Shaping a minibinder for a CoA-binding protein

The surface covered by the binder is formed mainly by two helical stretches of the target, a CoA-binding protein from Desulfovibrionaceae, and their neighboring loops. It mixes hydrophobic side chains with charged ones and exposed backbone. Every structure here is computed, and every change in binding is a model's estimate rather than a measurement.

The target sequence is: MQHPIHTPAFWQGIRTIAIVGAKDKPHSDVDRVGRYLIAAGFTVIPVHPARKEVWGLPAYPTLLEVQEQVDMVNLFRAPQYCLDHAQEVLRMSNRPKVFWMQLGISNSAVPPLLTPHSIVVVENRCSMVVHAEATGGRAAPHGAFAIDAMKKPS

The 69-residue binder starts as: EEELELSPLDREFARLLRRRAERAPASGLSPATLARLYALFLASGFDRRIFDRYYPGSYEAYREYRRRR

Co-folded model of the target and the binder:
Amino acid sequence: MQHPIHTPAFWQGIRTIAIVGAKDKPHSDVDRVGRYLIAAGFTVIPVHPARKEVWGLPAYPTLLEVQEQVDMVNLFRAPQYCLDHAQEVLRMSNRPKVFWMQLGISNSAVPPLLTPHSIVVVENRCSMVVHAEATGGRAAPHGAFAIDAMKKPS
Amino acid sequence: EEELELSPLDREFARLLRRRAERAPASGLSPATLARLYALFLASGFDRRIFDRYYPGSYEAYREYRRRR
């Protein structure tokens, strides 16, 4: 069975991405991925404890302070911090449907915590590269999260 | 001749390109898709030589797409 992240339908349901650990230091991994997601047409919300602005966008110190609907959290923090952010996701008033630990980042405690709440957990994958392969770089039209893409057709 | 240094992120992207170029030439990326990805990845700070090395013909597709505009 192919993981749903490799399908255009999955990405069609994602409009707003919160990037945790967002920094605009040129040529850093998070900067390149963040710029890609913005250029591809996603609404990006930077999250960083000390930065007020990233990529010219207002930044929030925690996920709990983001008031907008977030469809996906893209986490650029060391593995030891992943569980703390996963716990933050469960406290959000509008929970994202996707928790994506970026390339080189995984934490085996996160899937057991989040998957019972119907949150898709991705580990050690680059959201930019997966999106590019699945969609050819097209942003999803505005619409419902692509929950049906996670159902296996019969 | 192999002076292109690849970070882990660059290698992941290179794998995507190689997979599409090698395994399905008849069903590879369309010229419009190649041009879109080329533009997005350049704007994101990637070296164009990754495209040239791992998907031969991608630069030509990008130039052709731009000429039509």

At the outset, the binder's first helix lies along target M128, V129, A132 and E133, with binder D10 forming a salt bridge to target R32. Its second helix covers target Y36, A39 and the loop around G136. Each trial mutates the working design, the best so far, and is judged against it.

1. Should L37Q be avoided? Yes, predicted binding drops sharply. Binder L37, in the second helix, rests against target A132 and G136. Glutamine hydrogen-bonds to the backbone of both, but binder L16 and R36 lose contacts nearby. The new bonds may not repay the cost of burying a polar amide in place of leucine. The starting sequence remains the working design.

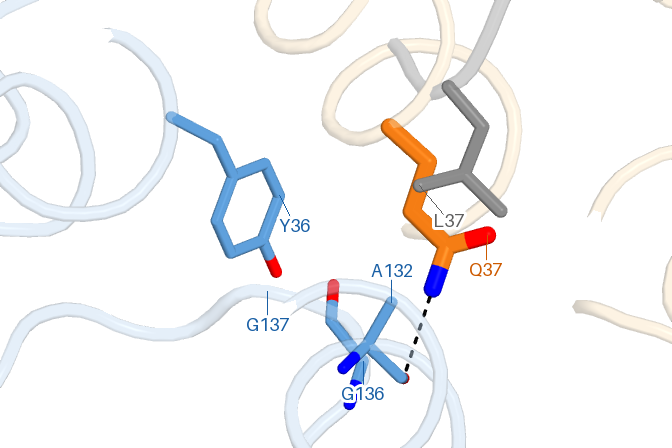
L37Q beside target Y36, A132, G136 and G137, with the old side chain gray, the new one orange and the target's residues blue. Dashes in these pictures mark polar contacts in a single prediction; the discussion ignores those that don't recur across predictions.

2. What consequence does L37M/S44G/F46I have for binding? Predicted binding becomes much weaker, and the mutations are dropped. Before the change, binder L37 meets target A132 and G136, S44 hydrogen-bonds to the backbone of target Y36, and loop residue F46 covers target R32 and M128. The variant cannot be placed reliably, so its contacts offer no way to assign blame.

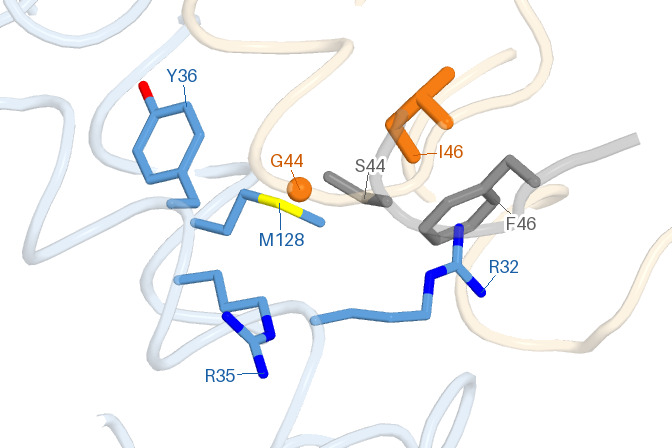
S44G and F46I near target R32, R35, Y36 and M128.

3. If L4E/E5D/F46I were adopted, would it be worth keeping? No, predicted binding declines steeply. Binder positions 4 and 5, in the opening loop, have no lasting hold on the target before or after. The smaller I46 keeps target M128 but lets go of R32, and binder S44 loses its hydrogen bond to target Y36. That edge may be loosening, though the three mutations cannot be separated.

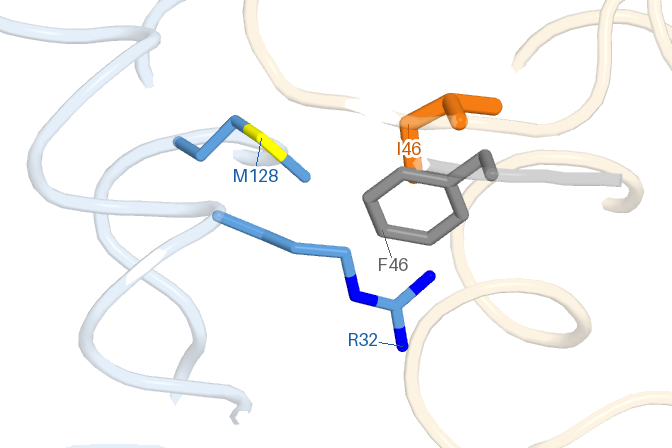
F46I beside target R32 and M128.

4. How does predicted affinity change with L16A/L37M/F46I? It rises, and this becomes the working design. In the first helix, L16 spans target V129, A132 and E133, whereas alanine touches only E133. Binder M37 keeps target G136, and I46 just grazes target R32. The binder shifts, bringing its F13 against target M128, V129 and A132. Trimming position 16 plausibly lets that ring settle onto the hydrophobic patch, but no variant tests L16A alone.

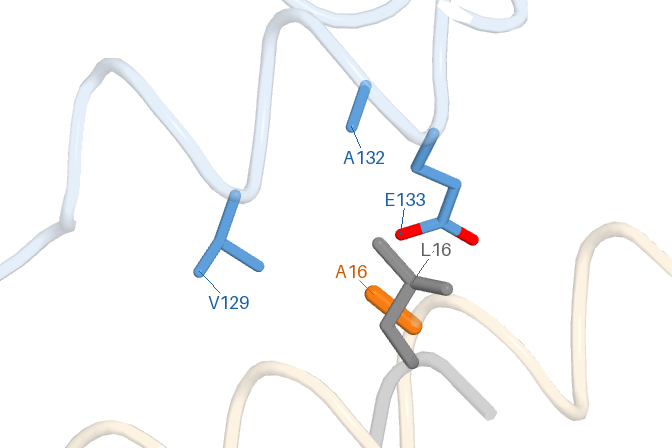
L16A beside target V129, A132 and E133.

5. Should L9Q/F13Y/R20I be avoided? Yes, predicted binding falls a long way, and no dependable complex emerges. All three sit in the binder's first helix: L9 lies against target D29, R32, C126 and M128, F13 covers the hydrophobic patch, and R20 hydrogen-bonds to the backbone of target E133. The set adds polar groups to two greasy contacts and removes a hydrogen-bond donor, any of which could hurt.

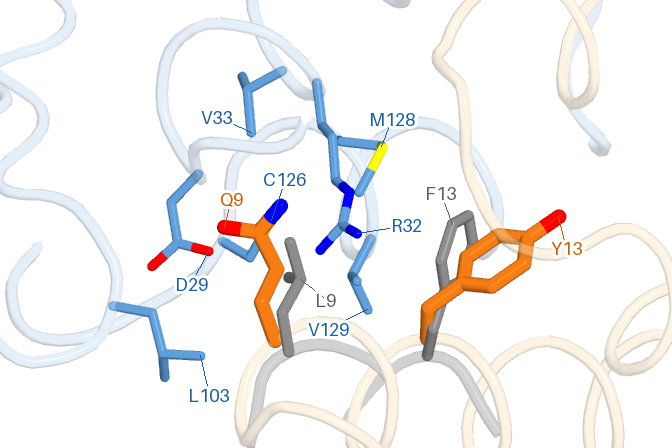
L9Q and F13Y among target D29, R32, C126, M128 and V129.

6. What does F13I/R36E/Y65M do to binding? Predicted binding becomes far weaker, so the working design stands. Binder I13 reaches only target M128, giving up V129 and A132. In the second helix, E36 skims target F145, A146 and I147, where arginine lay against F145. In the fourth, M65 retains tyrosine's contact with target I147. Losing the broad ring at position 13 is a likely cause, though it is not isolated.

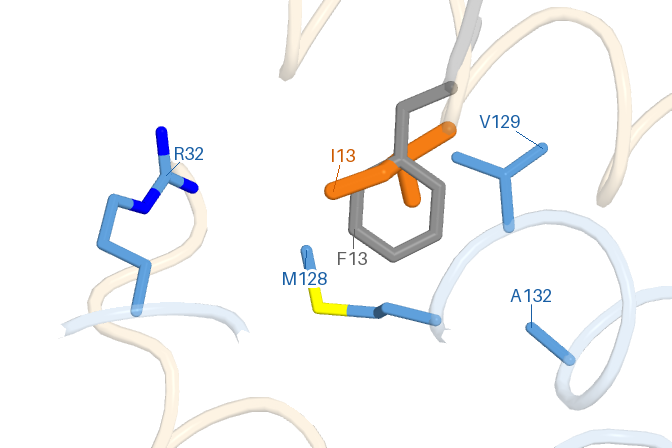
F13I near target R32, M128, V129 and A132.

7. Would E5D be worth keeping? Not especially; predicted binding barely changes, and it is left out. Neither acid at this binder loop position engages the target steadily, and the charge is preserved. Binder E12 gains a contact with target V129, to no evident benefit. This suggests that E5D was not the main problem in trial 3.

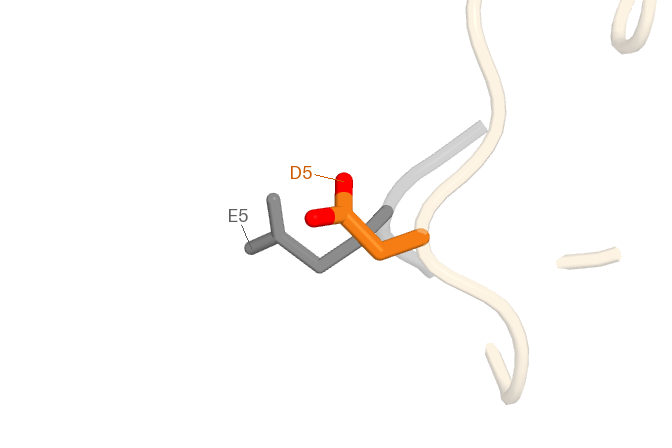
E5D, with no target residue close enough to be drawn.

8. What happens to predicted affinity with R36E/S44G/F51A? It rises, and all three enter the working design. Binder E36 lies against target F145 and now I147 too. G44 gives up serine's contacts with target Y36 and M128 but keeps the backbone hydrogen bond to target R32, while position 51, in the third helix, makes no steady contact either way. Binder R20 gains a bond to the backbone of target A134. An acid at 36 may suit the nearby target R138, but credit belongs to the set. Every mutation from trial 2 is now present, showing how much context matters.

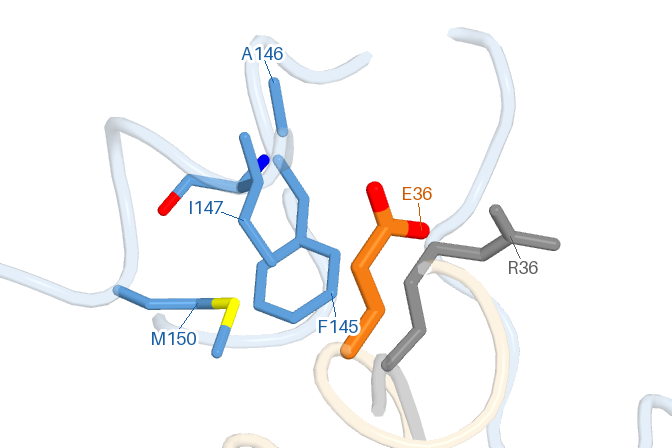
R36E beside target F145, A146, I147 and M150.

9. Should D10W/R19N/L29E be avoided? Yes, predicted binding drops heavily, and the binder's placement becomes uncertain. In its first helix, D10 and R19 form salt bridges with target R32 and E133 respectively, while its loop residue L29 only brushes target R138. Neutral tryptophan and asparagine cannot supply either charge pairing, which probably contributes to the loss.

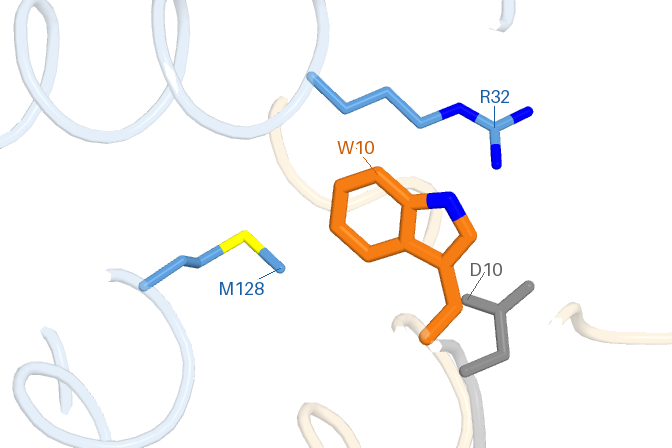
D10W near target R32 and M128.

10. What consequence does L40I have? Predicted binding becomes stronger, and the mutation joins the working design. Both side chains, in the binder's second helix, contact target Y36, A39 and A40, but isoleucine exchanges target G137 for A139 and A146. Elsewhere, binder F13 reaches target Y36, L17 reaches target A132, and S7 regains a hydrogen bond to target R32. Since leucine and isoleucine are isomers, this lone mutation points to shape: branching nearer the backbone seems to fit this alanine-rich site better.

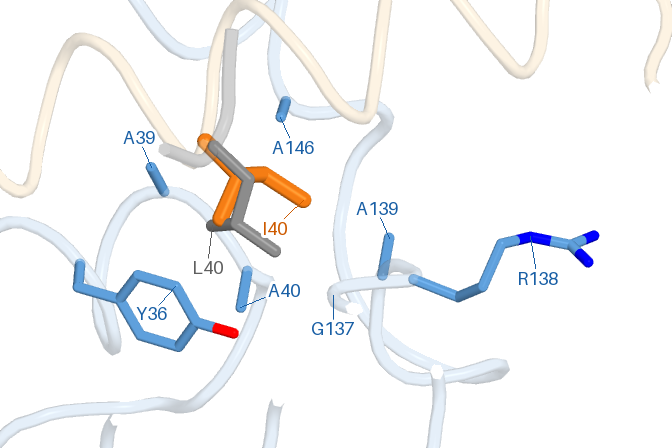
L40I among target Y36, A39, A40, A139 and A146.

11. If L34M were adopted, would it be worth keeping? No, predicted binding declines sharply. Position 34 of the binder's second helix has no steady target contact with either residue. Yet binder T33 loses target R138, and binder E36 loses target A139 and F145. The effect looks indirect, perhaps through how the helix sits within the binder, and the contacts do not fully explain its size.

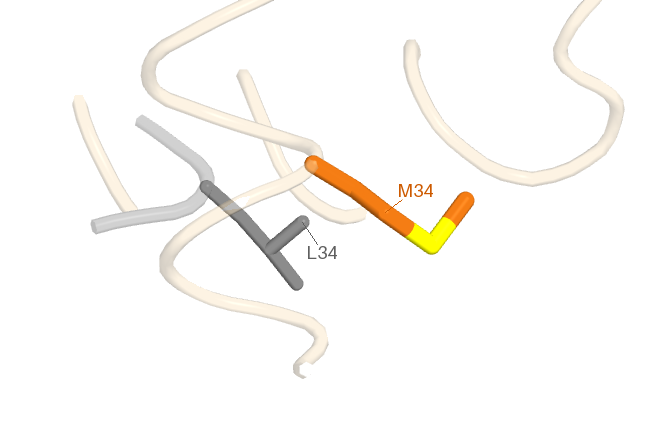
L34M, with no target residue near enough to show.

12. How does predicted affinity respond to A24K? It holds steady, and the working design keeps alanine. The position lies in the loop after the binder's first helix, where neither residue engages the target and a lysine can presumably face water. Binder E36 loses target F145 here too, so that loss alone is unlikely to explain trial 11.

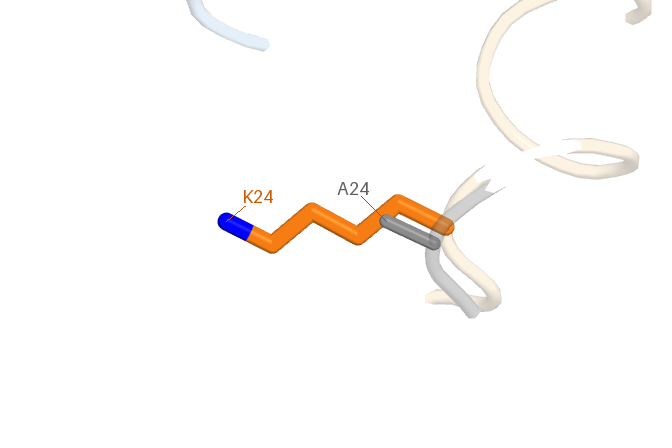
A24K, with no target residue close enough to appear.

13. Should S7D/L9D/E12I be avoided? Yes, predicted binding drops steeply, with no trustworthy arrangement of the two chains. Around the start of the binder's first helix, S7 hydrogen-bonds to target R32, L9 nestles against target R32, C126 and M128, and E12 touches target V129. Extra acids might seem attractive beside an arginine, but aspartate at 9 would put a charge on a largely nonpolar spot, near target D29. That is a plausible, untested culprit.

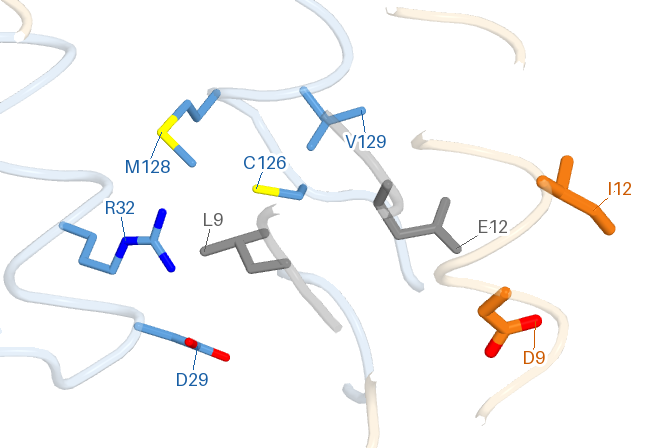
L9D and E12I, overlaid on the earlier design's pose, near target D29, R32, C126, M128 and V129.

14. What effect does E2D/G28E/D47S have on binding? Essentially none is predicted, and the set is not retained. All three are binder loop positions without lasting target contact before or after. Contacts elsewhere reshuffle: binder L9, for example, gains target D29 and loses M128. The gains and losses appear to balance.

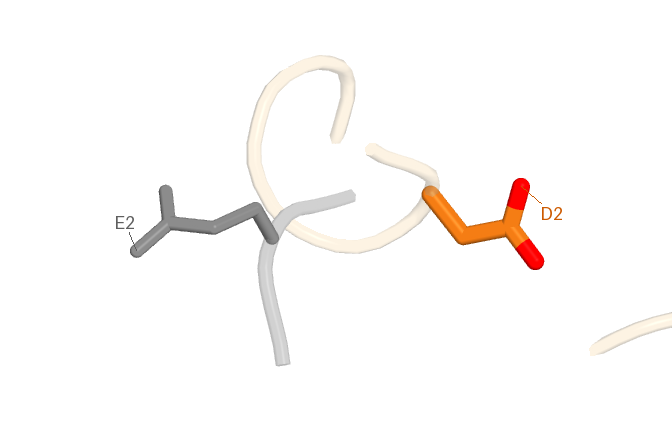
E2D, with the old binder laid onto the new pose and no target residue close enough to be drawn.

15. Would R23A/I40L/G44R be worth adopting? No, predicted binding declines greatly, and the model cannot settle on a complex. Binder R23, in the first helix, holds target E133 by a salt bridge and a bond to its backbone, both beyond alanine's reach. I40L undoes the change from trial 10. G44R puts a bulky positive side chain where the binder's backbone bonds to target R32, inviting crowding and repulsion. Each could contribute.

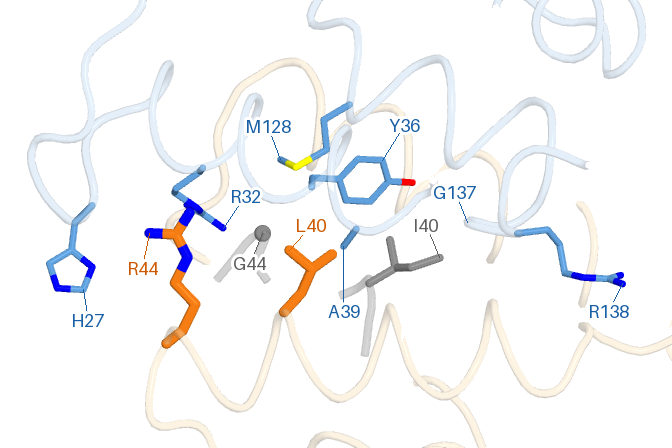
I40L and G44R, overlaid on the earlier design's pose, near target R32, Y36, A39 and M128.

16. How does predicted affinity change with E12D/F13Y/R20P? It falls far, leaving no credible docking to inspect. Binder E12 touches target V129, and F13 sits among target Y36, M128, V129 and A132, where a hydroxyl may be unwelcome. Proline would remove binder R20's bonds to the backbone of target E133 and A134, and could kink the first helix. As in trial 5, positions 13 and 20 change together, so their effects stay entangled.

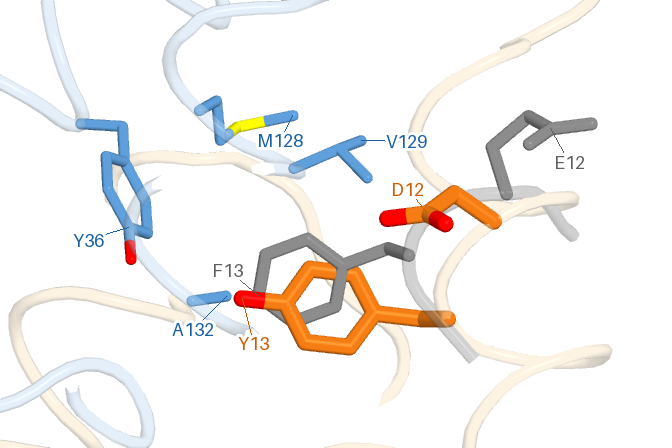
F13Y and E12D, overlaid on the earlier design's pose, near target Y36, M128, V129 and A132.

17. Should R20E be avoided? Yes, predicted binding drops. Glutamate keeps arginine's contacts with target T135 and G136 but cannot donate hydrogen bonds to the backbone of target E133 and A134. Binder R23 also loses its salt bridge with target E133. The end of a helix exposes carbonyl oxygens, which likely explains why this spot prefers a positive donor to an acid.

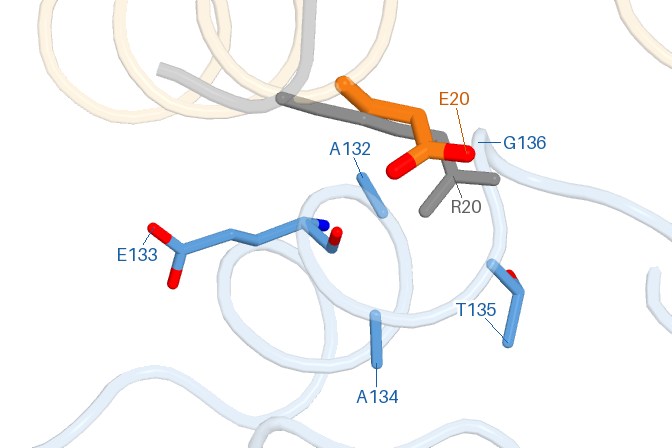
R20E beside target E133, A134, T135 and G136.

18. What consequence does L9Y/D10A/R20Y have? Predicted binding becomes much weaker, and the binder finds no reliable position. Tyrosine at 9 may be too large for leucine's place by target R32, C126 and M128. Alanine at 10 removes the salt bridge to target R32, and tyrosine at 20 is unlikely to reproduce arginine's backbone bonds. These are inferences from the working design's contacts, and the set is discarded.

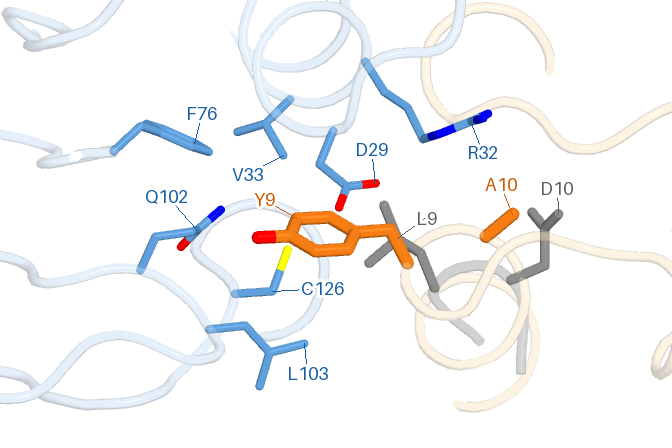
L9Y and D10A, overlaid on the earlier design's pose, near target D29, R32, L103 and C126.

The best design overall comes from trial 10 and carries L16A/R36E/L37M/L40I/S44G/F46I/F51A. Its interface is modelled with confidence, and its predicted binding is far stronger than the start's.

Its sequence is: EEELELSPLDREFARALRRRAERAPASGLSPATLAEMYAIFLAGGIDRRIADRYYPGSYEAYREYRRRR

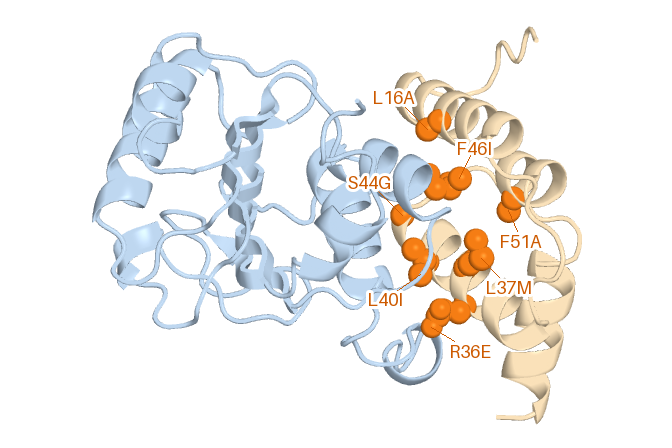
The whole final complex, with the target pale blue, the binder pale orange and side chains that differ from the start as orange spheres.

For this target, the predictions favor a hydrophobic core with well-placed charges around it. Binder F13 covers target Y36, M128, V129 and A132, with a small alanine nearby at 16. Binder L9 meets target C126 and M128, and binder I40 fits against target Y36, A39, A40, A139 and A146. Around them, binder D10 pairs with target R32, binder R19 and R23 pair with target E133, and binder R20 bonds to the backbone of target E133 and A134. Binder G44 offers its backbone to target R32, while binder E36 and Y65 rest against target F145.

Single mutations give the firmest guidance, favoring isoleucine over leucine at binder position 40, arginine over glutamate at 20, leucine over glutamine at 37, and leucine over methionine at 34, despite its lack of direct contact. Grouped mutations more tentatively argue against polar or bulky replacements for binder L9, replacing F13, removing the salt bridges, or putting arginine at 44. Changes at binder loop positions 2, 5, 24, 28 and 47 make little predicted difference.